The target is a protein adenylyltransferase.

Target sequence: MVKKELISRIVPYLERRGVKKISVFGAYARGEENPDSDMDILVEFSGRKSLLDLVKIERELSEFLGINVELLTEKAISPYLIDRIKKEAQLISV

Starting nanobody, numbered sequentially along the chain: QVQLVESGGGSVQAGGSLRLSCAASGNILSFKAMGWFRQGPGKEREGVASIKPRYGFIYYTDSVKGRFTISQDNAKNTIYLQMNSLKPEDTAMYFCAGERVNNPGTGRIVYTLYWGRGTQVTVSS

Predicted starting complex, target first:
């Protein structure tokens, strides 16, 4: 499970950038992270975002946390992978 | 030391197809993201398609959705851009790009962006 301290930093940051739903998956959701682990975040934006917007938000959040963030959206993930991701995802937004 | 080499560019008539290849000198699973950008005459470079090789996350700019397909072949360390139903407005220099990240766990993340030299695509009416 993602630690409360990280949630309190991630959620306000992304909500200010037009994100309405935030879930974490992968090592951080399973509590198996180490210092080199990526933070895998599945987001739903309230509006459209360009490729450059997504890259910018991802880099800025990574720098803010000091953790490499992989920012993903459900529409852009293969149907093959999305079911596996949803099984382990931890919803961290309200 | 990472090299990205594009191939497959050329001239075609409108409605035609081309397949671009971008061969990486190293393992493409080490990239955070890889993709294709293009720059037409007098225009700014724009993102066309991208893939996160470890996740299968694929993005397309709206103007190419349904016509272009990005894919990867991990054994060949290559990504592809299949371009179908080409239009004159697709005429541009197409660049392969790859992004690597070094996360040392110390709170400083280093991003490195690699570019190929580009391959020209020309679509005549």
């Amino acid at each position: 499970m993602v630690k409360k301290e990280l949630i309190s930093r991630i959620v306000p940051y992304l909500e200010r950038r037009g994100v309405k739903k935030i879930s974490v998956f992968g090592a951080y959701a399973r509590g198996e992270e180490n210092p080199d682990s990526d933070m895998d975040i599945l987001v739903e934006f309230s509006g459209r975002k360009s490729l450059l917007d997504l890259v910018k938000i991802e880099r800025e959040l990574s720098e803010f946390l000091g953790i490499n963030v992989e920012l993903l959206t459900e529409k852009a993930i293969s149907p093959y992978l999305i079911d596996r991701i949803k099984k382990e995802a931890q919803l961290i937004s309200v | 030391q990472v090299q990205l080499v594009e191939s497959g560019g050329g001239s075609v008539q409108a409605g035609g197809s081309l397949r671009l290849s971008c061969a990486a000198s190293g393992n493409i699973l080490s990239f955070k993201a890889m993709g294709w950008f293009r720059q037409g005459p007098g225009k700014e470079r724009e993102g066309v398609a991208s893939i996160k090789p470890r996740y299968g996350f694929i993005y397309y700019t709206d103007s190419v959705k349904g016509r272009f397909t990005i894919s990867q072949d991990n054994a060949k360390n290559t990504i592809y851009l299949q371009m179908n139903s080409l239009k004159p407005e697709d005429t541009a220099m197409y660049f392969c790009a790859g992004e690597r990240v070094n996360n040392p766990g110390t709170g400083r993340i280093v991003y490195t962006l690699y570019w190929g030299r580009g391959t020209q695509v020309t679509v005549s009416s």

All structures here are predictions, and every effect on binding is computed from them rather than measured.

The first step makes two CDR3 replacements, E99V and I109L. E99 forms a salt bridge with target R59 while lying near the like-charged E58, and I109 rests against target S62, G66, I67 and N68. The modelled interaction gets weaker, and the starting sequence remains the working design. No reliable pose emerges, so the lost salt bridge is only a possible cause.

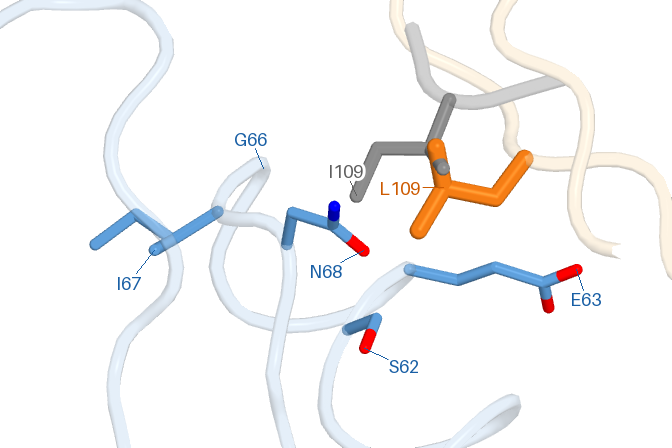
I109L beside target S62, G66, I67 and N68, with the old side chain gray, the new one orange and the target's residues blue. Dashes in these pictures mark polar contacts in a single prediction; a bond that most other predictions lack is treated as absent in the text.

Next come K32D, Y55H and I109L. In CDR1, K32 pairs with target E58 and E70 and hydrogen-bonds to N68 and the V69 backbone. In CDR2, Y55 lies against target F25, E70 and L72 and hydrogen-bonds to D40. Computed binding goes down sharply, and the set is dropped. The pose is uncertain, but an aspartate facing the target's glutamates would plausibly turn attraction into repulsion.

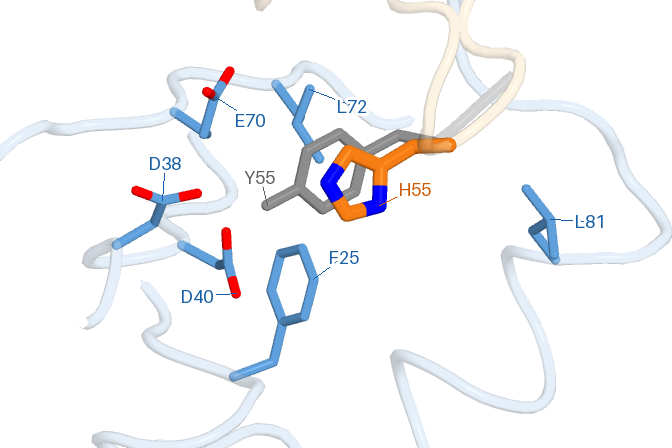
Y55H laid onto the earlier design's pose, near target F25, D40, E70 and L72.

Step 3 combines Y59P, E99D and G105S. CDR2's Y59 covers target S50, L51 and L54 and hydrogen-bonds to the L51 backbone. E99 pairs with target R59, while G105 in CDR3 grazes target P35 and D36. Together they are expected to hurt and are not kept. Proline could distort CDR2, and aspartate could fall short of the arginine, but there is no dependable pose to tell.

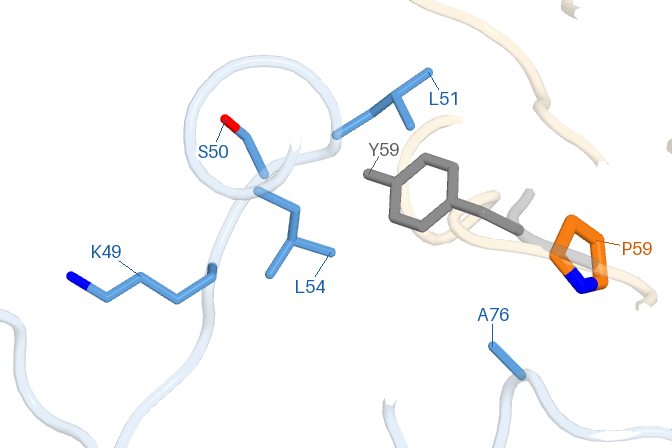
Y59P with target S50, L51 and L54.

Step 4 tries R54Y, Y55R and N103F. R54 in CDR2 bridges target D38 and E70, Y55 sits against target F25 and L72, and N103 in CDR3 touches target N68. The modelled interaction weakens, leaving the working design unchanged. The complex cannot be placed with confidence, though moving the positive charge along by one residue may suit neither the acidic site nor the hydrophobic one.

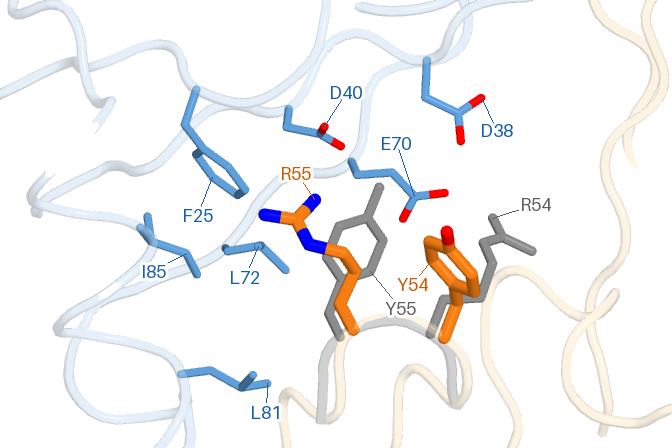
R54Y and Y55R laid onto the earlier design's pose, near target F25, D38, E70 and L72.

S50E, F57L and G107R follow. In CDR2, S50 touches target L51, and F57 lies on target L72, T73 and A76. G107 in CDR3 only brushes target G66. Computed binding falls steeply, and all three are discarded. Burying a glutamate against the target's leucine could be costly, although no trustworthy pose confirms this.

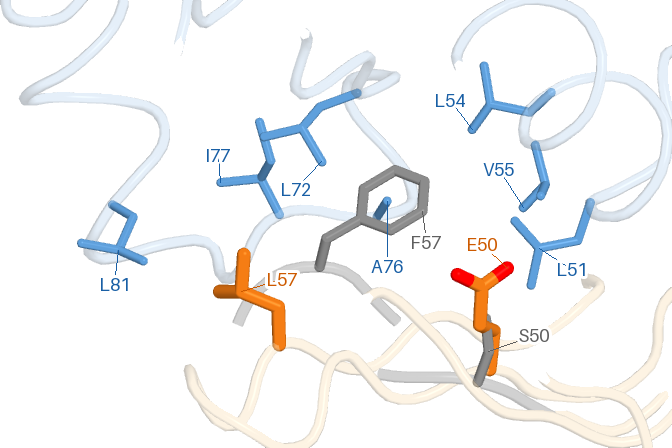
S50E and F57L near target L51, L72 and A76.

Step 6 makes the single replacement A33R, at a CDR1 position with no steady target contact. The modelled interaction gets much stronger, and this becomes the working design. The arginine lies against target V55 and forms a salt bridge with E58. Its length probably lets it reach a helix that alanine cannot, joining the binder's K32 and K52 around the same glutamate.

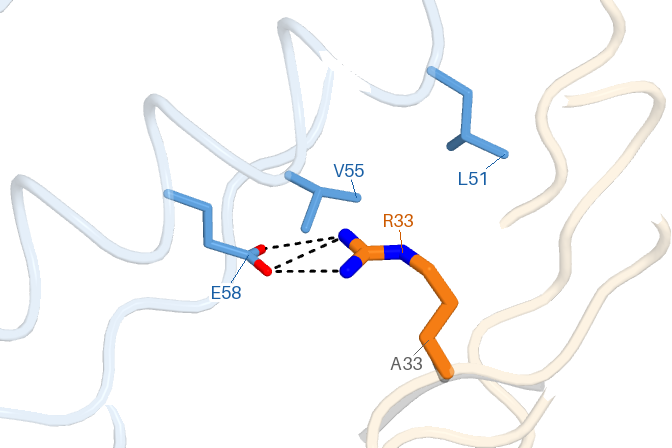
A33R with target L51, V55 and E58.

Step 7 pairs Y55F with Y59T. Here Y55 contacts target E70 and hydrogen-bonds to D40, while Y59 contacts target S50 and L51, including the L51 backbone. Computed binding goes up, and both are carried forward. F55 gives up the hydrogen bond and settles against target F25, E70 and L72, while T59 keeps only L51. The binder's N103 also reaches target D36. Less bulk may let the loops seat better, but this step cannot divide the credit.

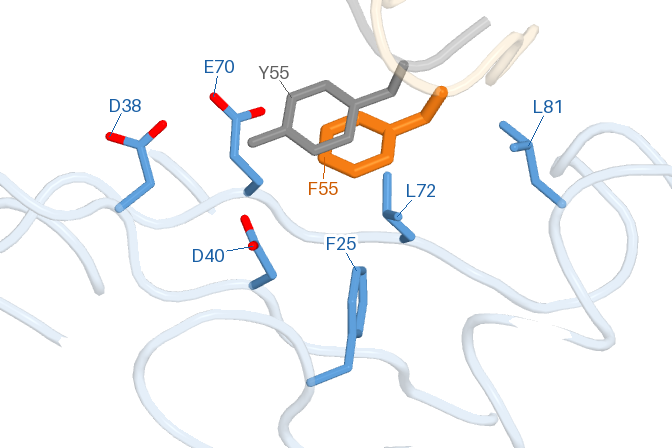
Y55F among target F25, D40, E70 and L72.

I109L is then tested alone, where isoleucine rests on target S62, G66, I67 and N68. Computed binding stays about level, and I109 is retained. Leucine keeps these contacts except G66, suggesting that the patch accepts either branched side chain and that I109L was not the main problem in steps 1 and 2.

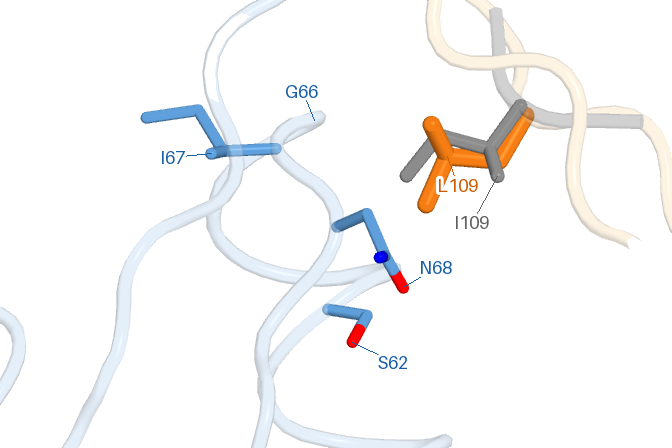
I109L against target S62, G66, I67 and N68.

Step 9 is the reversal T59Y, replacing a threonine that touches target L51. It is expected to hurt badly, so threonine stays. Tyrosine again covers target S50, L51 and L54 and bonds to the L51 backbone, while the binder's N103 loses target D36 and E99 lies close to target E58. The broader local contact may come at the cost of fit elsewhere. With F55 present, threonine is clearly preferred to tyrosine.

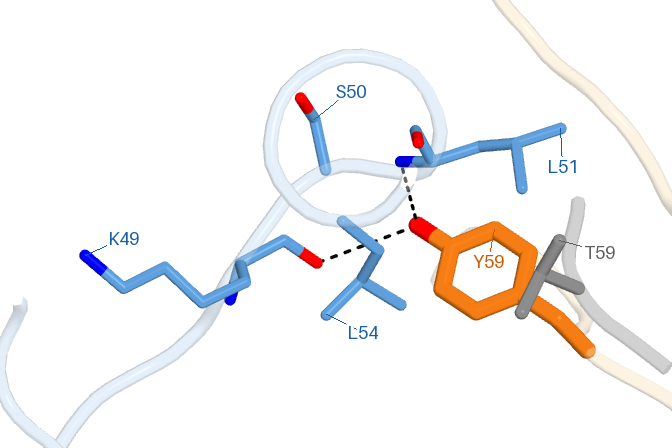
T59Y with target K49, S50, L51 and L54.

Step 10 combines R33A, T59Y and I109L. R33 pairs with target E58, T59 touches target L51, and I109 lies along target S62 and G66 to N68. The modelled interaction becomes far weaker, and the variant is set aside. A33 has no steady contact, Y59 regains target S50 and the L51 backbone bond, and L109 keeps the isoleucine's contacts. The earlier single replacements point to the two reversals as the likely cause.

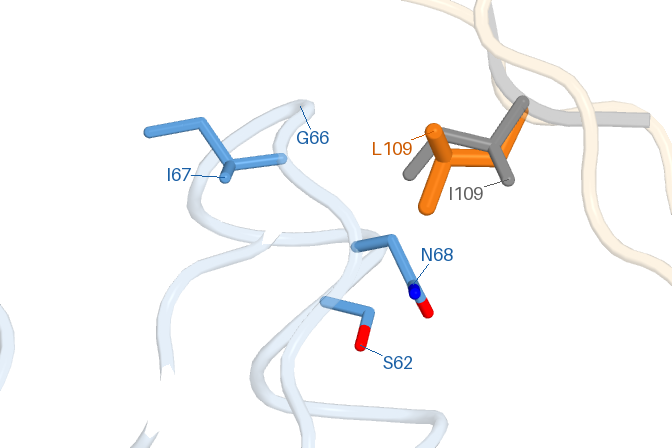
I109L beside target S62, G66, I67 and N68.

R54L, E99D and G105R come next. R54 bridges target D38 and E70, E99 pairs with target R59, and G105 skims target P35 and D36. Computed binding drops a long way, and none is adopted. Disrupted charge pairing is a reasonable guess, but the predicted pose is too uncertain to show it.

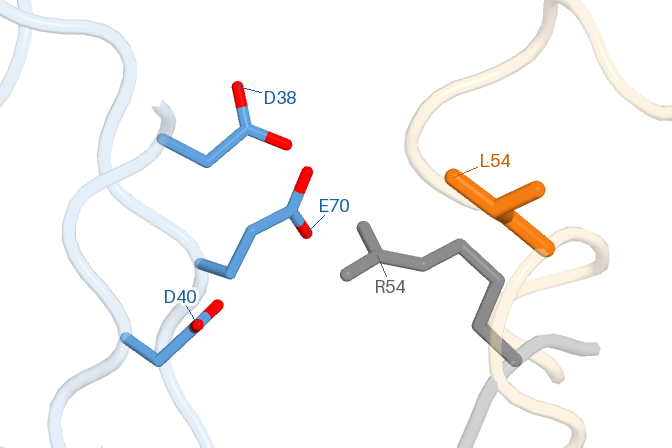
R54L near target D38, D40 and E70.

Step 12 makes G105S and Y111F, both in CDR3. G105 lies at the edge of target P35 and D36, and Y111 leans on target R59. The pair is expected to hurt considerably and is rejected. F111 touches target R59 and S62, while S105 has no steady contact. The binder's N103 loses its packing and backbone hydrogen bond with target D36, and I109 trades target I67 for E63. Glycine may permit a loop shape that serine disfavors.

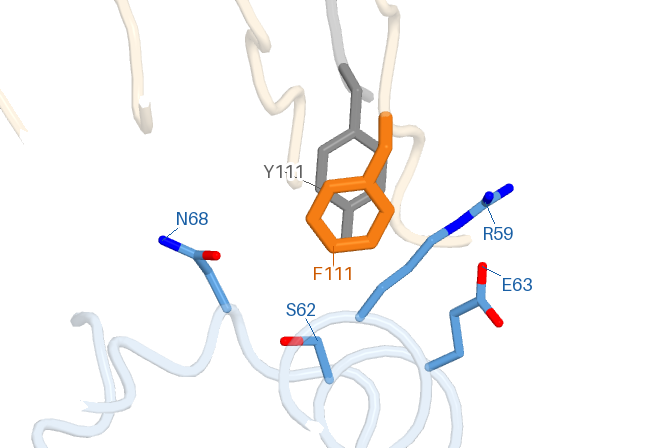
Y111F with target R59, S62, E63 and N68.

Step 13 isolates Y111F, removing only the hydroxyl from the ring beside target R59. The modelled interaction gets weaker, so tyrosine stays in the working design. F111 adds a contact with target S62 as the binder's I109 loses it, which does not readily explain the decline. The larger loss in step 12 suggests that G105S had a cost of its own.

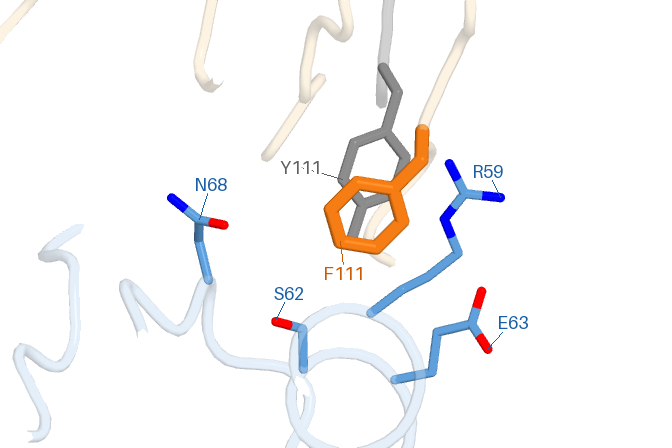
Y111F near target R59, S62 and E63.

Step 14 joins T59Y with N103R. T59 touches target L51, while N103 contacts target D36 and N68 and hydrogen-bonds to the D36 backbone. Computed binding goes down heavily, and neither is kept. R103 holds on to target D36 and adds a salt bridge with D38. Y59 bonds to the backbone of target K49 and L51, but F55 loses target F25 and L72. T59Y was already costly alone, so the arginine's own effect is unresolved.

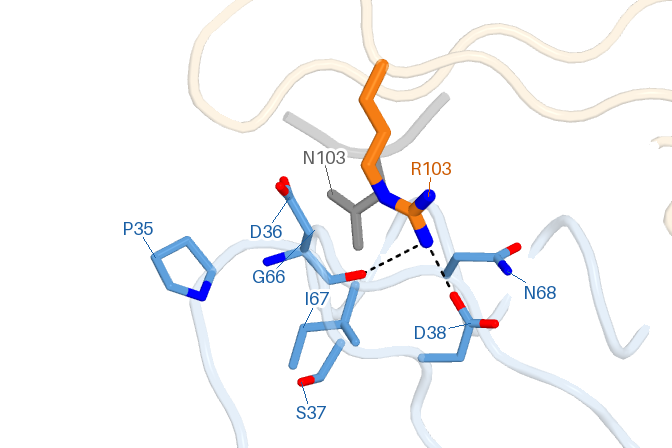
N103R with target D36, D38 and N68.

Step 15 brings together F57A, Y111F and L113D. F57 covers target L72, T73, A76 and I77, Y111 leans on target R59, and L113 in CDR3 has no steady contact. The modelled interaction gets stronger, and all three enter the working design. A57 touches only target A76, F111 meets target R59 and S62, and D113 forms a salt bridge with R59. Elsewhere, framework F37 gains target L52, R54 loses target D38, and I109 loses target S62 and N68. Since Y111F was unfavorable alone, the gain probably comes from the new charge pair, the reduced bulk at binder position 57, or both.

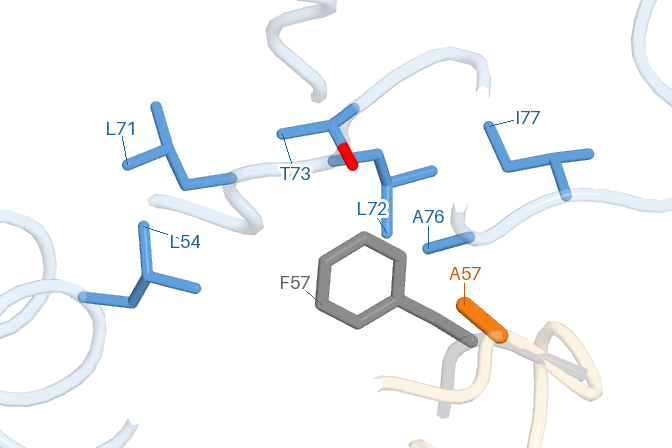
F57A beside target L72, T73, A76 and I77.

Step 16 tries R54L and T59R. R54 now pairs with target E70, and T59 only grazes target L54 and A76. These replacements are expected to hurt, and the working design stands. The new leucine finds no steady partner, while the new arginine lies on target L51 and L54 and bonds to the K49 backbone. The lost salt bridge may be responsible, or another large side chain at binder position 59.

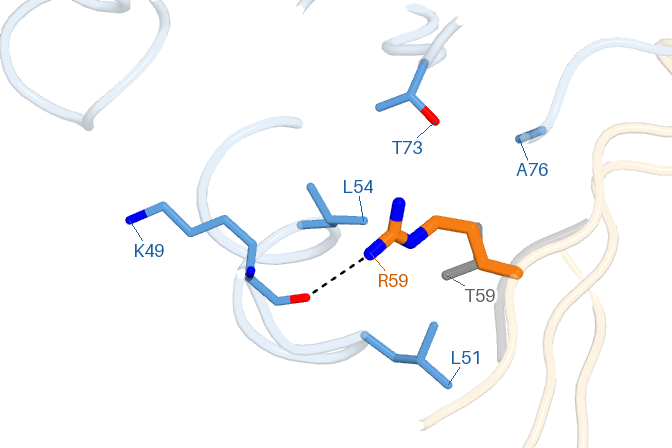
T59R with target K49, L51 and L54.

I58T follows, at a CDR2 residue whose backbone hydrogen-bonds to that of target A76. Computed binding is essentially unchanged, and isoleucine remains. Threonine preserves the bond, as would be expected of a contact made through the main chain.

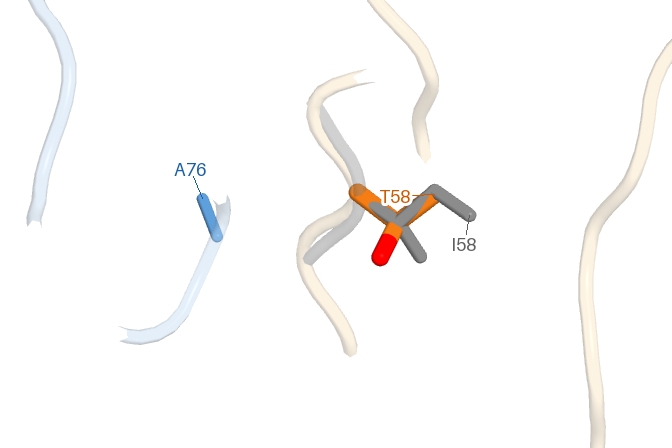
I58T beside target A76.

Step 18 makes K52R and F111E. In CDR2, K52 bridges target E58 and E70 and touches L72, while F111 rests on target R59 and S62. The modelled interaction gets much weaker, and both are dropped. R52 keeps the lysine's contacts and adds a bond to the target's L71 backbone, but K32 loses its salt bridge with target E70 and F55 loses target F25. E111 still touches target R59 but lies near the like-charged E63. Either crowding by the arginine or repulsion of the glutamate could account for the loss.

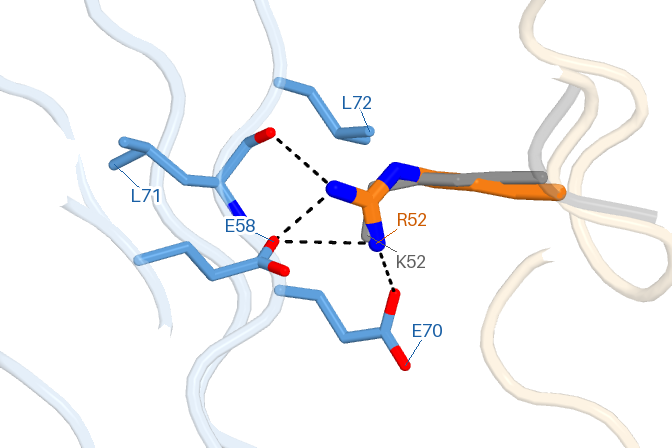
K52R among target E58, E70, L71 and L72.

Step 19 combines G56F, G105V and D113E. G56 in CDR2 brushes target A76, G105 brushes target P35 and D36, and D113 pairs with target R59. Computed binding goes down, and the set is not adopted. F56 only skims target A76 and S78, V105 has no steady contact, and E113 keeps the salt bridge. The binder's K32 also stops packing against target E70. Replacing the glycines may strain their loops for little return, though none of the three is tested alone.

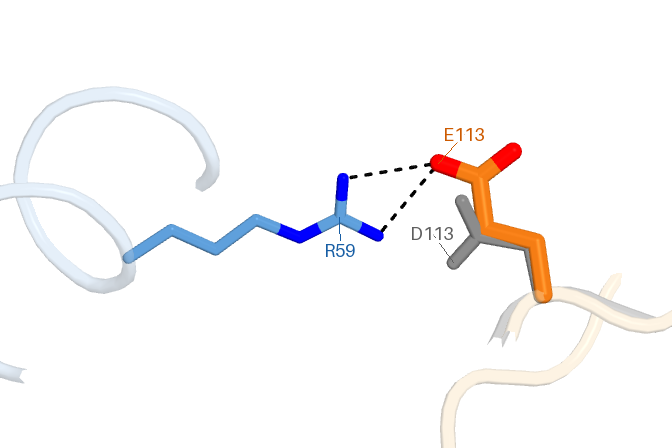
D113E with target R59.

The best design overall comes from step 15 and carries A33R, Y55F, F57A, Y59T, Y111F and L113D. Its modelled interaction is much stronger than the starting design's, and its interface is predicted with confidence.

Final sequence: QVQLVESGGGSVQAGGSLRLSCAASGNILSFKRMGWFRQGPGKEREGVASIKPRFGAITYTDSVKGRFTISQDNAKNTIYLQMNSLKPEDTAMYFCAGERVNNPGTGRIVFTDYWGRGTQVTVSS

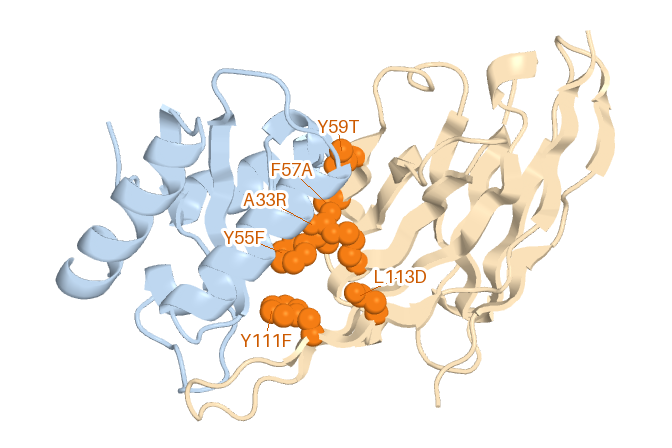
The final complex, with the target pale blue, the binder pale orange and the side chains that differ from the start as orange spheres.

Against this target, the predictions favor positive side chains around its E58 and E70, supplied by the binder's K32, R33, K52 and R54. R33 has the clearest individual support. Target R59 is met by the binder's acidic E99 and D113, with an aromatic ring at 111, where tyrosine is preferred in the only isolated comparison. The binder's F55 covers target F25 and L72, and binder position 109 accepts isoleucine or leucine near target I67. Backbone hydrogen bonds link the binder's I58 to target A76, and its N103 side of CDR3 to target D36.

The predictions also favor the small threonine at binder position 59 and accommodate alanine at 57, so more local contact is not always an advantage. They argue against tyrosine at 59 alongside F55. On weaker evidence from combined replacements, it is best to avoid removing the binder's positive charges at 32 and 54, replacing its G105, or placing acids near target L51, E63 or the E58 and E70 patch.